# Mutations at the interface of a minibinder with cytidine deaminase

The binder covers a surface of cytidine deaminase made mostly of loops, with tyrosine and phenylalanine side chains among small polar and aliphatic residues.

Target sequence: MKTAEMLRIAREVSENAYSPYSKVRVAAVLYGEDGVYTGVNVENASFGLTVCAERIAVFKAISEGKRKFAKMLIYSPNLLPYPCGACRQVLAEFFSEDFEIIVTNGIEEEKFTLGELLPFNFKL

Starting minibinder, 76 residues: GLDSRIASYMYQLIHLAADAGADREVAAILQADNDQDTPRDRIRVLRDGLRRFPNLDPAVRHAVERIIELLEMQLQ

Backbone model:
């Protein structure tokens, strides 16, 4: 799937984010062999229970028995939504170091491999 | 831009509050802030929040102060 199509999907689903506290909307589009899985951030008043868009997309796909994935696009209209350390660790459970992650606000776009975002890579 | 920098601190504030155990205080501050339509009114309620909770974790307080500063720049 092309990045432009993933961005179109991400823009559409980002309207479903539940972010009454930060007002920041984030969407994730996970592309695999047999389909696309989306997630949006869902905030909670107990802030540690907040779930990021990336984790929702991954957990939906995993819960449907999917195991092979090519890339993820993470979108926000508000900022460049770099995944936090906790989300990187969750992604690392299921994806290889070569897994492609695209971060965009619809204007700017940055591409990483998951390996580049792991704490070990930042220590080098 | 100023809007994206404010958004970044708003987003960070969720995680900072969780780490500090300041969820109740920050939720109250952000709910009051979210009811406001103008930067001037947002600054007022955010400052009120800082006064209401003088013992906020330093990182949490700093993030709220940065949001106020960025909002002040929008007024100029």
């Amino acid at each position: 799937m092309k990045t432009a199509e993933m961005l179109r999907i991400a823009r559409e689903v980002s309207e479903n984010a539940y972010s009454p506290y930060s007002k920041v909307r984030v969407a994730a589009v996970l592309y695999g062999e047999d389909g696309v899985y989306t997630g949006v951030n869902v905030e909670n008043a107990s802030f540690g229970l907040t779930v990021c868009a990336e984790r929702i997309a991954v957990f939906k796909a995993i819960s449907e028995g999917k195991r092979k994935f090519a890339k993820m696009l993470i979108y926000s209209p508000n900022l460049l939504p770099y995944p936090c350390g906790a989300c990187r660790q969750v992604l690392a459970e299921f994806f290889s170091e070569d897994f492609e992650i695209i971060v965009t606000n619809g204007i700017e776009e940055e591409k990483f491999t998951l390996g580049e975002l792991l704490p070990f890579n930042f220590k080098l | 831009g100023l809007d994206s920098r404010i958004a970044s601190y708003m987003y960070q504030l969720i995680h900072l509050a969780a780490d500090a155990g300041a969820d109740r205080e920050v939720a109250a501050i952000l709910q009051a802030d979210n009811d406001q339509d103008t930067p001037r009114d947002r600054i007022r309620v955010l400052r009120d929040g800082l006064r209401r909770f003088p013992n906020l974790d330093p990182a949490v307080r700093h993030a709220v102060e940065r949001i106020i500063e960025l909002l002040e720049m929008q007024l100029q």

The binder's first helix lies against target Y21, S22, V24, V26, E43, F47, N78 and L79. Its second helix meets target P20, Y21, K23, S46 and F47. All structures and binding outcomes described here are computed rather than measured. Each mutant is made from, and compared with, the best design so far, called the template.

## L30V

Binder L30, in the second helix, rests against target Y21. Shortening it to valine is predicted to be deleterious. V30 still touches Y21, but binder I14 and A27 lose that ring, and I14 also loses target S22. The shorter side chain may support the surrounding packing less well.

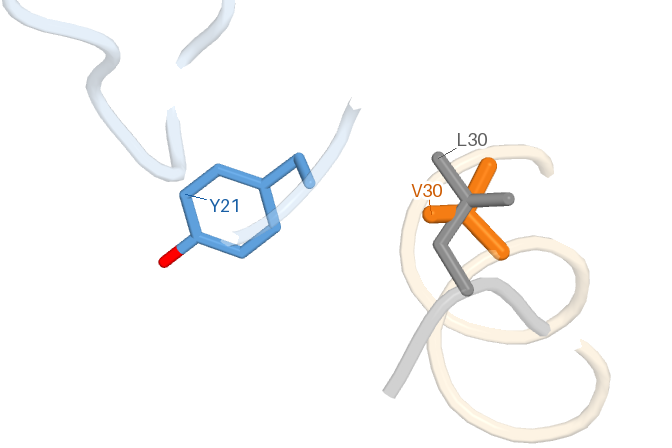
L30V beside target Y21, with the old side chain gray, the new one orange and target residues blue. Only one of the repeated predictions is pictured each time, with dashes for its possible hydrogen bonds; the description keeps to bonds found in a majority of the models.

## A27V

Binder A27 touches both target Y21 and F47. With valine here, predicted binding is stronger, and the mutant becomes the template. V27 keeps both rings and also reaches target A45, although binder Y11 loses target L79. The added methyl groups probably fill hydrophobic space that alanine leaves empty.

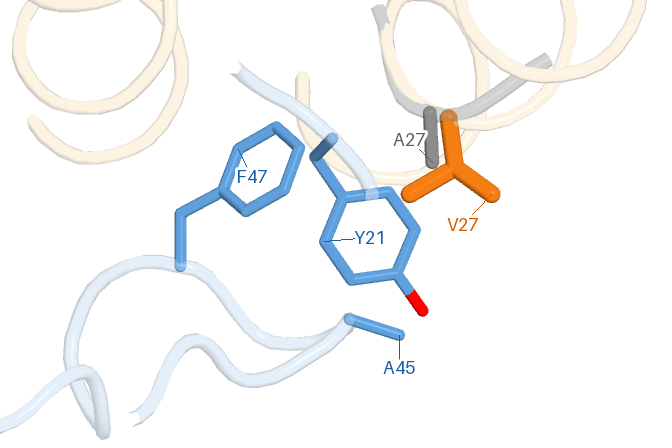
A27V with target Y21, A45 and F47.

## M10L

In the first helix, binder M10 lies against target S22. Its replacement by leucine is predicted to be neutral, and the template stands. Leucine keeps the same contact, suggesting that one medium-sized nonpolar side chain serves as well as another.

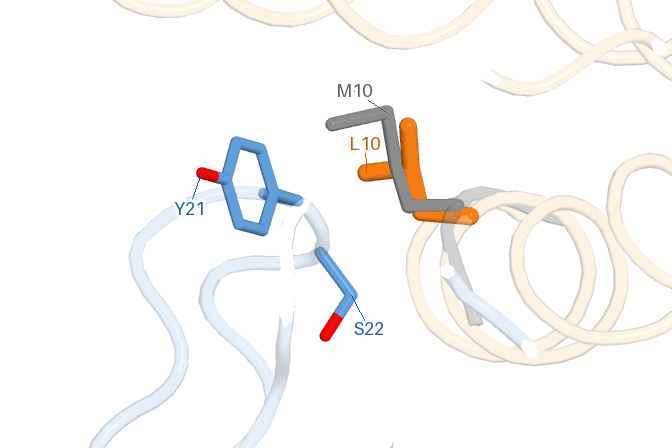
M10L with target Y21 and S22.

## L30Q

Glutamine replaces binder L30, the leucine against target Y21. Predicted binding is essentially unchanged, so leucine stays. Q30 retains the contact and hydrogen bonds to the Y21 backbone, while binder I14 gains target T50. The bond may just offset the cost of partly burying an amide.

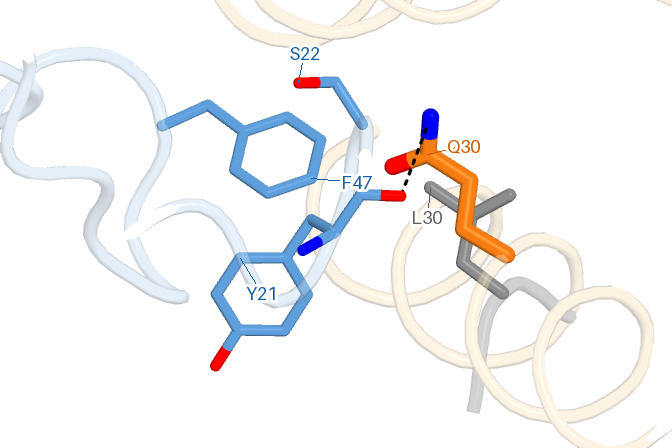
L30Q with target Y21, S22 and F47.

## A18N

Binder A18, which touches target F47, becomes asparagine. This mutant comes out behind in the prediction. N18 keeps F47 and adds a hydrogen bond to the backbone of target G48, but binder D23 loses its contact with target S46. The new bond apparently does not repay fitting a larger, polar group beside the ring.

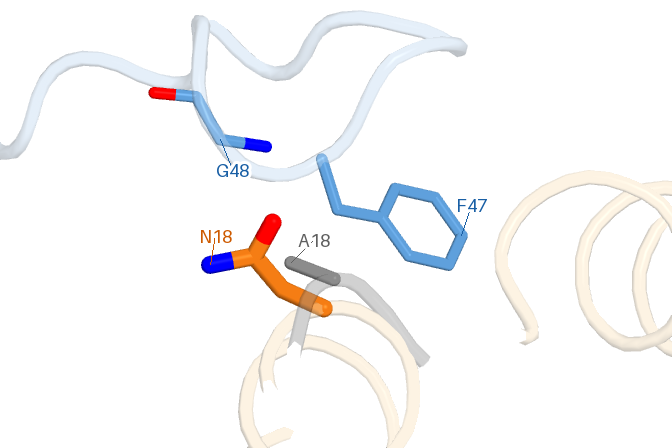
A18N with target F47 and G48.

## D23E

Binder D23 contacts target S46 and F47 and hydrogen bonds to the F47 backbone. Lengthening it to glutamate is predicted to destabilize the complex. E23 touches the same residues without the hydrogen bond, probably because the extra methylene carries the carboxylate out of position.

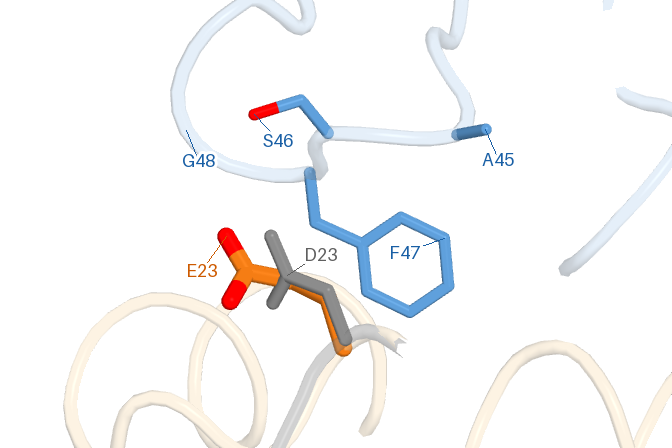
D23E with target A45, S46, F47 and G48.

## S8T

Binder S8 only grazes target L79. Threonine here makes no appreciable difference to the prediction and is not kept. T8 is equally peripheral, which may explain the indifference, although binder Y11 regains L79.

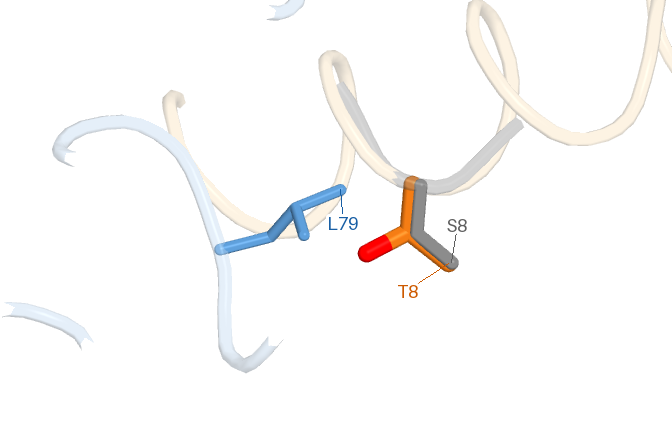
S8T near target L79.

## M10F

Phenylalanine takes the place of binder M10, next to target S22. Predicted binding is much weaker. The mutant has no reliably modelled position on the target, so its contacts cannot be read. A broad, rigid ring may not fit where methionine and leucine do.

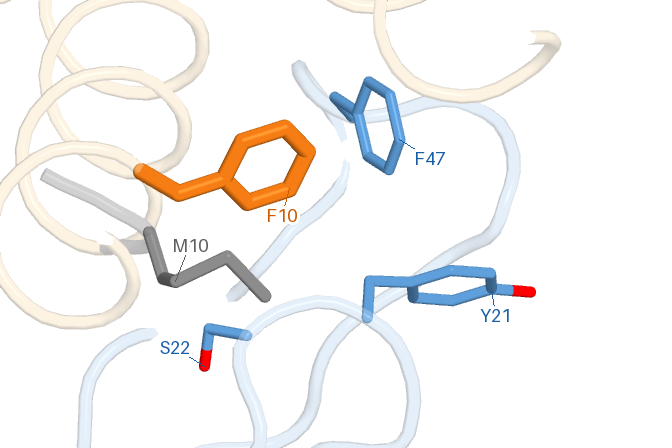
M10F with target Y21, S22 and F47.

## M10R

The same binder methionine, against target S22, is changed to arginine. The mutation is predicted to be beneficial and joins A27V in the template. R10 keeps the S22 contact and hydrogen bonds to the backbones of target Y21 and S22. Binder Y11 also regains target L79, and I14 gains T50. Arginine probably suits this loop because its slender chain fits while delivering donors to backbone carbonyls, which the nonpolar residues cannot do.

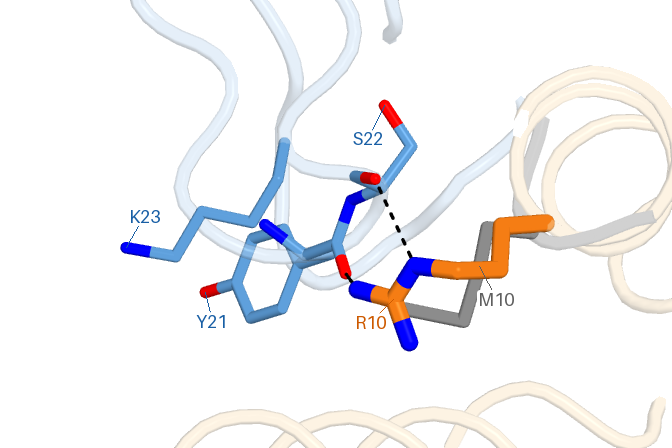
M10R with target Y21, S22 and K23.

## Q31E

Binder Q31 leans on target Y21. With glutamate, the mutant comes out level in the prediction, and glutamine is retained. E31 only brushes the tyrosine, and binder Y11 loses target L79, so neither contact seems to contribute much.

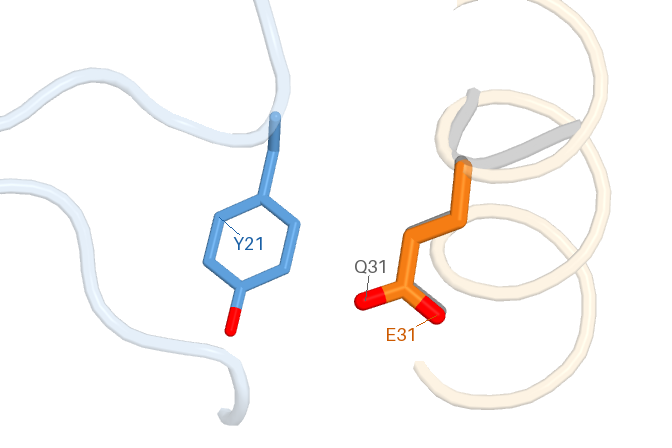
Q31E beside target Y21.

## L30E

Binder L30, against target Y21, is now exchanged for glutamate. This is predicted to be strongly deleterious. E30 still touches Y21, but binder R10 loses its hydrogen bond to the target S22 backbone. Since the similarly sized glutamine was tolerated in an earlier template, charge is the likely cause: a carboxylate is costly to bury and may draw R10 away from the loop.

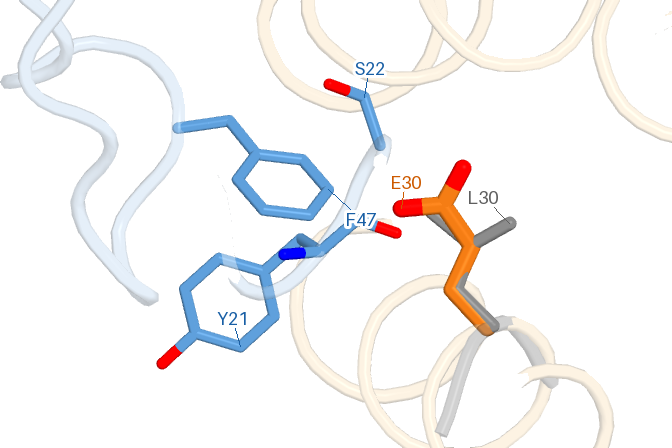
L30E with target Y21, S22 and F47.

## Y11H

Binder Y11 spans target V24, V26 and L79. Substituting histidine is predicted to be neutral, leaving the template as it is. The smaller ring retains only V24, which suggests that the other contacts are dispensable.

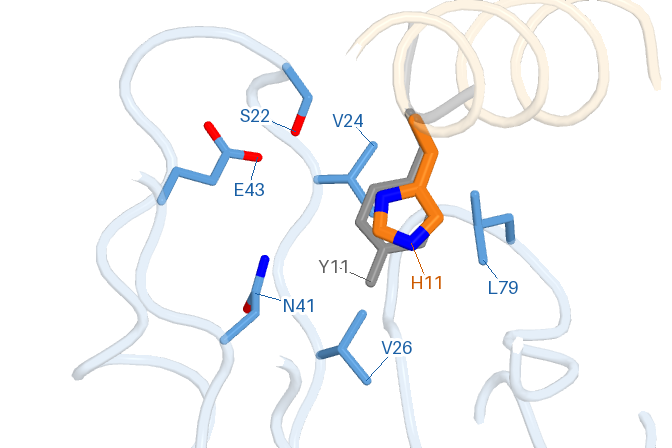
Y11H with target S22, V24, V26, N41, E43 and L79.

## A17M

Binder A17 sits against target F47. Methionine here comes out far behind in the prediction. No dependable binding arrangement emerges, so the cause is uncertain, but a long side chain plausibly crowds a space suited to a methyl group.

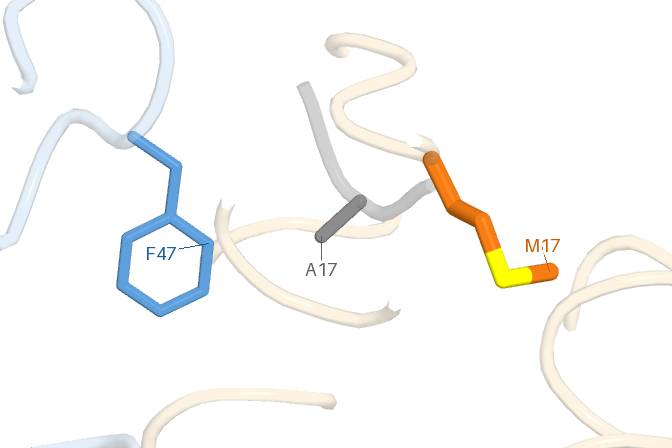
A17M beside target F47, with the mutant laid onto the template's pose.

## D23P

Proline replaces binder D23, which touches target S46 and bonds to the F47 backbone. The mutation is predicted to destabilize the complex severely. P23 makes no lasting target contact, and the binder shifts. Its A7 leaves target N78 and R10 leaves S22, while I14, H15 and A18 pick up target Y21, C52 and G48, respectively. As with glutamate, losing the hydrogen bond probably matters, and proline may also distort the helix.

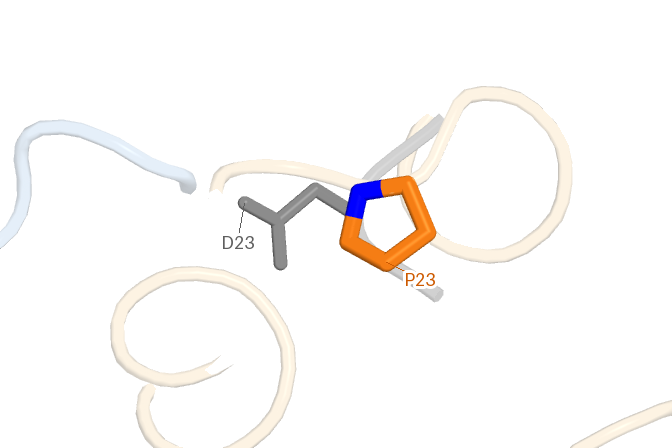
D23P, with the template laid onto the mutant's pose and no target residue near enough to draw.

## Q12M

Binder Q12, which has no persistent contact with the target, becomes methionine. Predicted binding is about the same, and the mutation is not adopted. M12 likewise finds no steady partner, consistent with a position outside the interface.

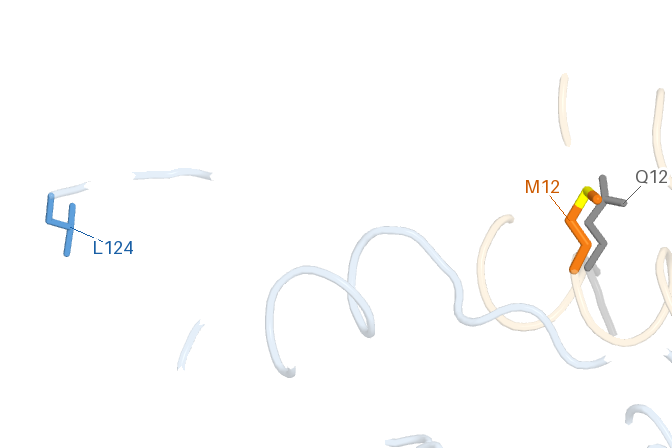
Q12M with target L124.

## Y11W

Tryptophan replaces binder Y11 over target V24, V26 and L79. The predicted effect is neutral, so tyrosine remains. W11 keeps V24 and L79 and trades V26 for target N41, while binder I14 loses target E43. As with histidine, ring size seems to matter little here.

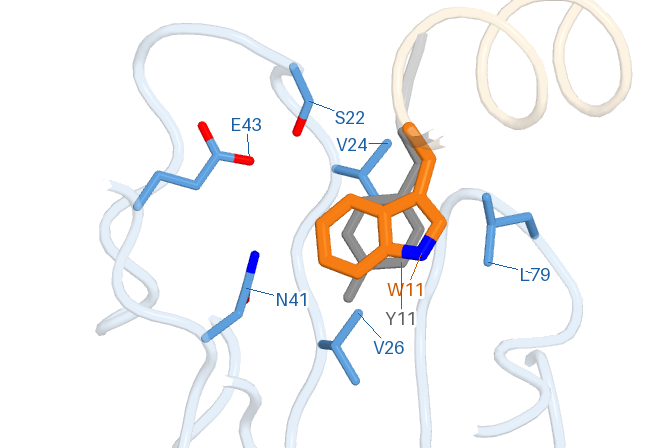
Y11W with target S22, V24, V26, N41, E43 and L79.

## The final design and what the target favors

The best design carries A27V and M10R. Its predicted binding is much stronger than that of the starting binder, and its interface is modelled with confidence.

Final sequence: GLDSRIASYRYQLIHLAADAGADREVVAILQADNDQDTPRDRIRVLRDGLRRFPNLDPAVRHAVERIIELLEMQLQ

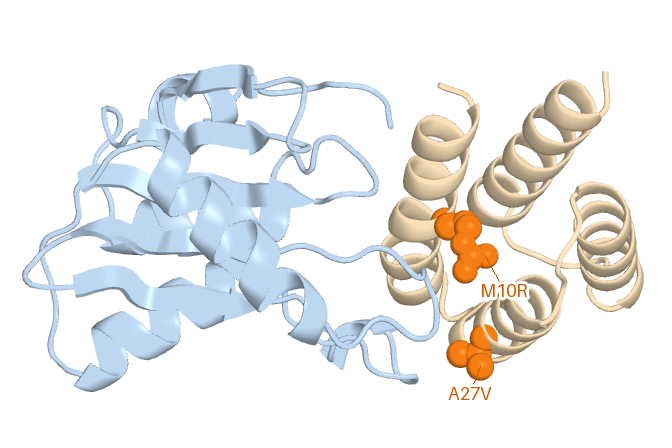
The final complex, with the target pale blue, the binder pale orange and the mutated side chains as orange spheres.

The predictions favor a close nonpolar fit around target F47 and Y21. Binder I14, A17, A18, V26 and V27 surround F47, though I14 and V26 were not varied. Valine is preferred to alanine at binder position 27, where it touches both rings, whereas alanine is preferred to the larger residues tried at 17 and 18. Against Y21, binder position 30 favors a side chain with reach and no charge, such as leucine or glutamine.

The favored polar contacts are with the target's backbone. Binder R10 bonds to Y21 and S22, D23 to F47, and the unvaried N34 to P20 and Y21. An added hydrogen bond is not sufficient in itself, as A18N and L30Q show. Binder positions 8, 11, 12 and 31 tolerate the mutations tried without predicted gain.

The predictions argue against phenylalanine at binder position 10, added bulk at 17 or 18, a shorter or acidic side chain at 30, and replacements for D23 that give up its hydrogen bond.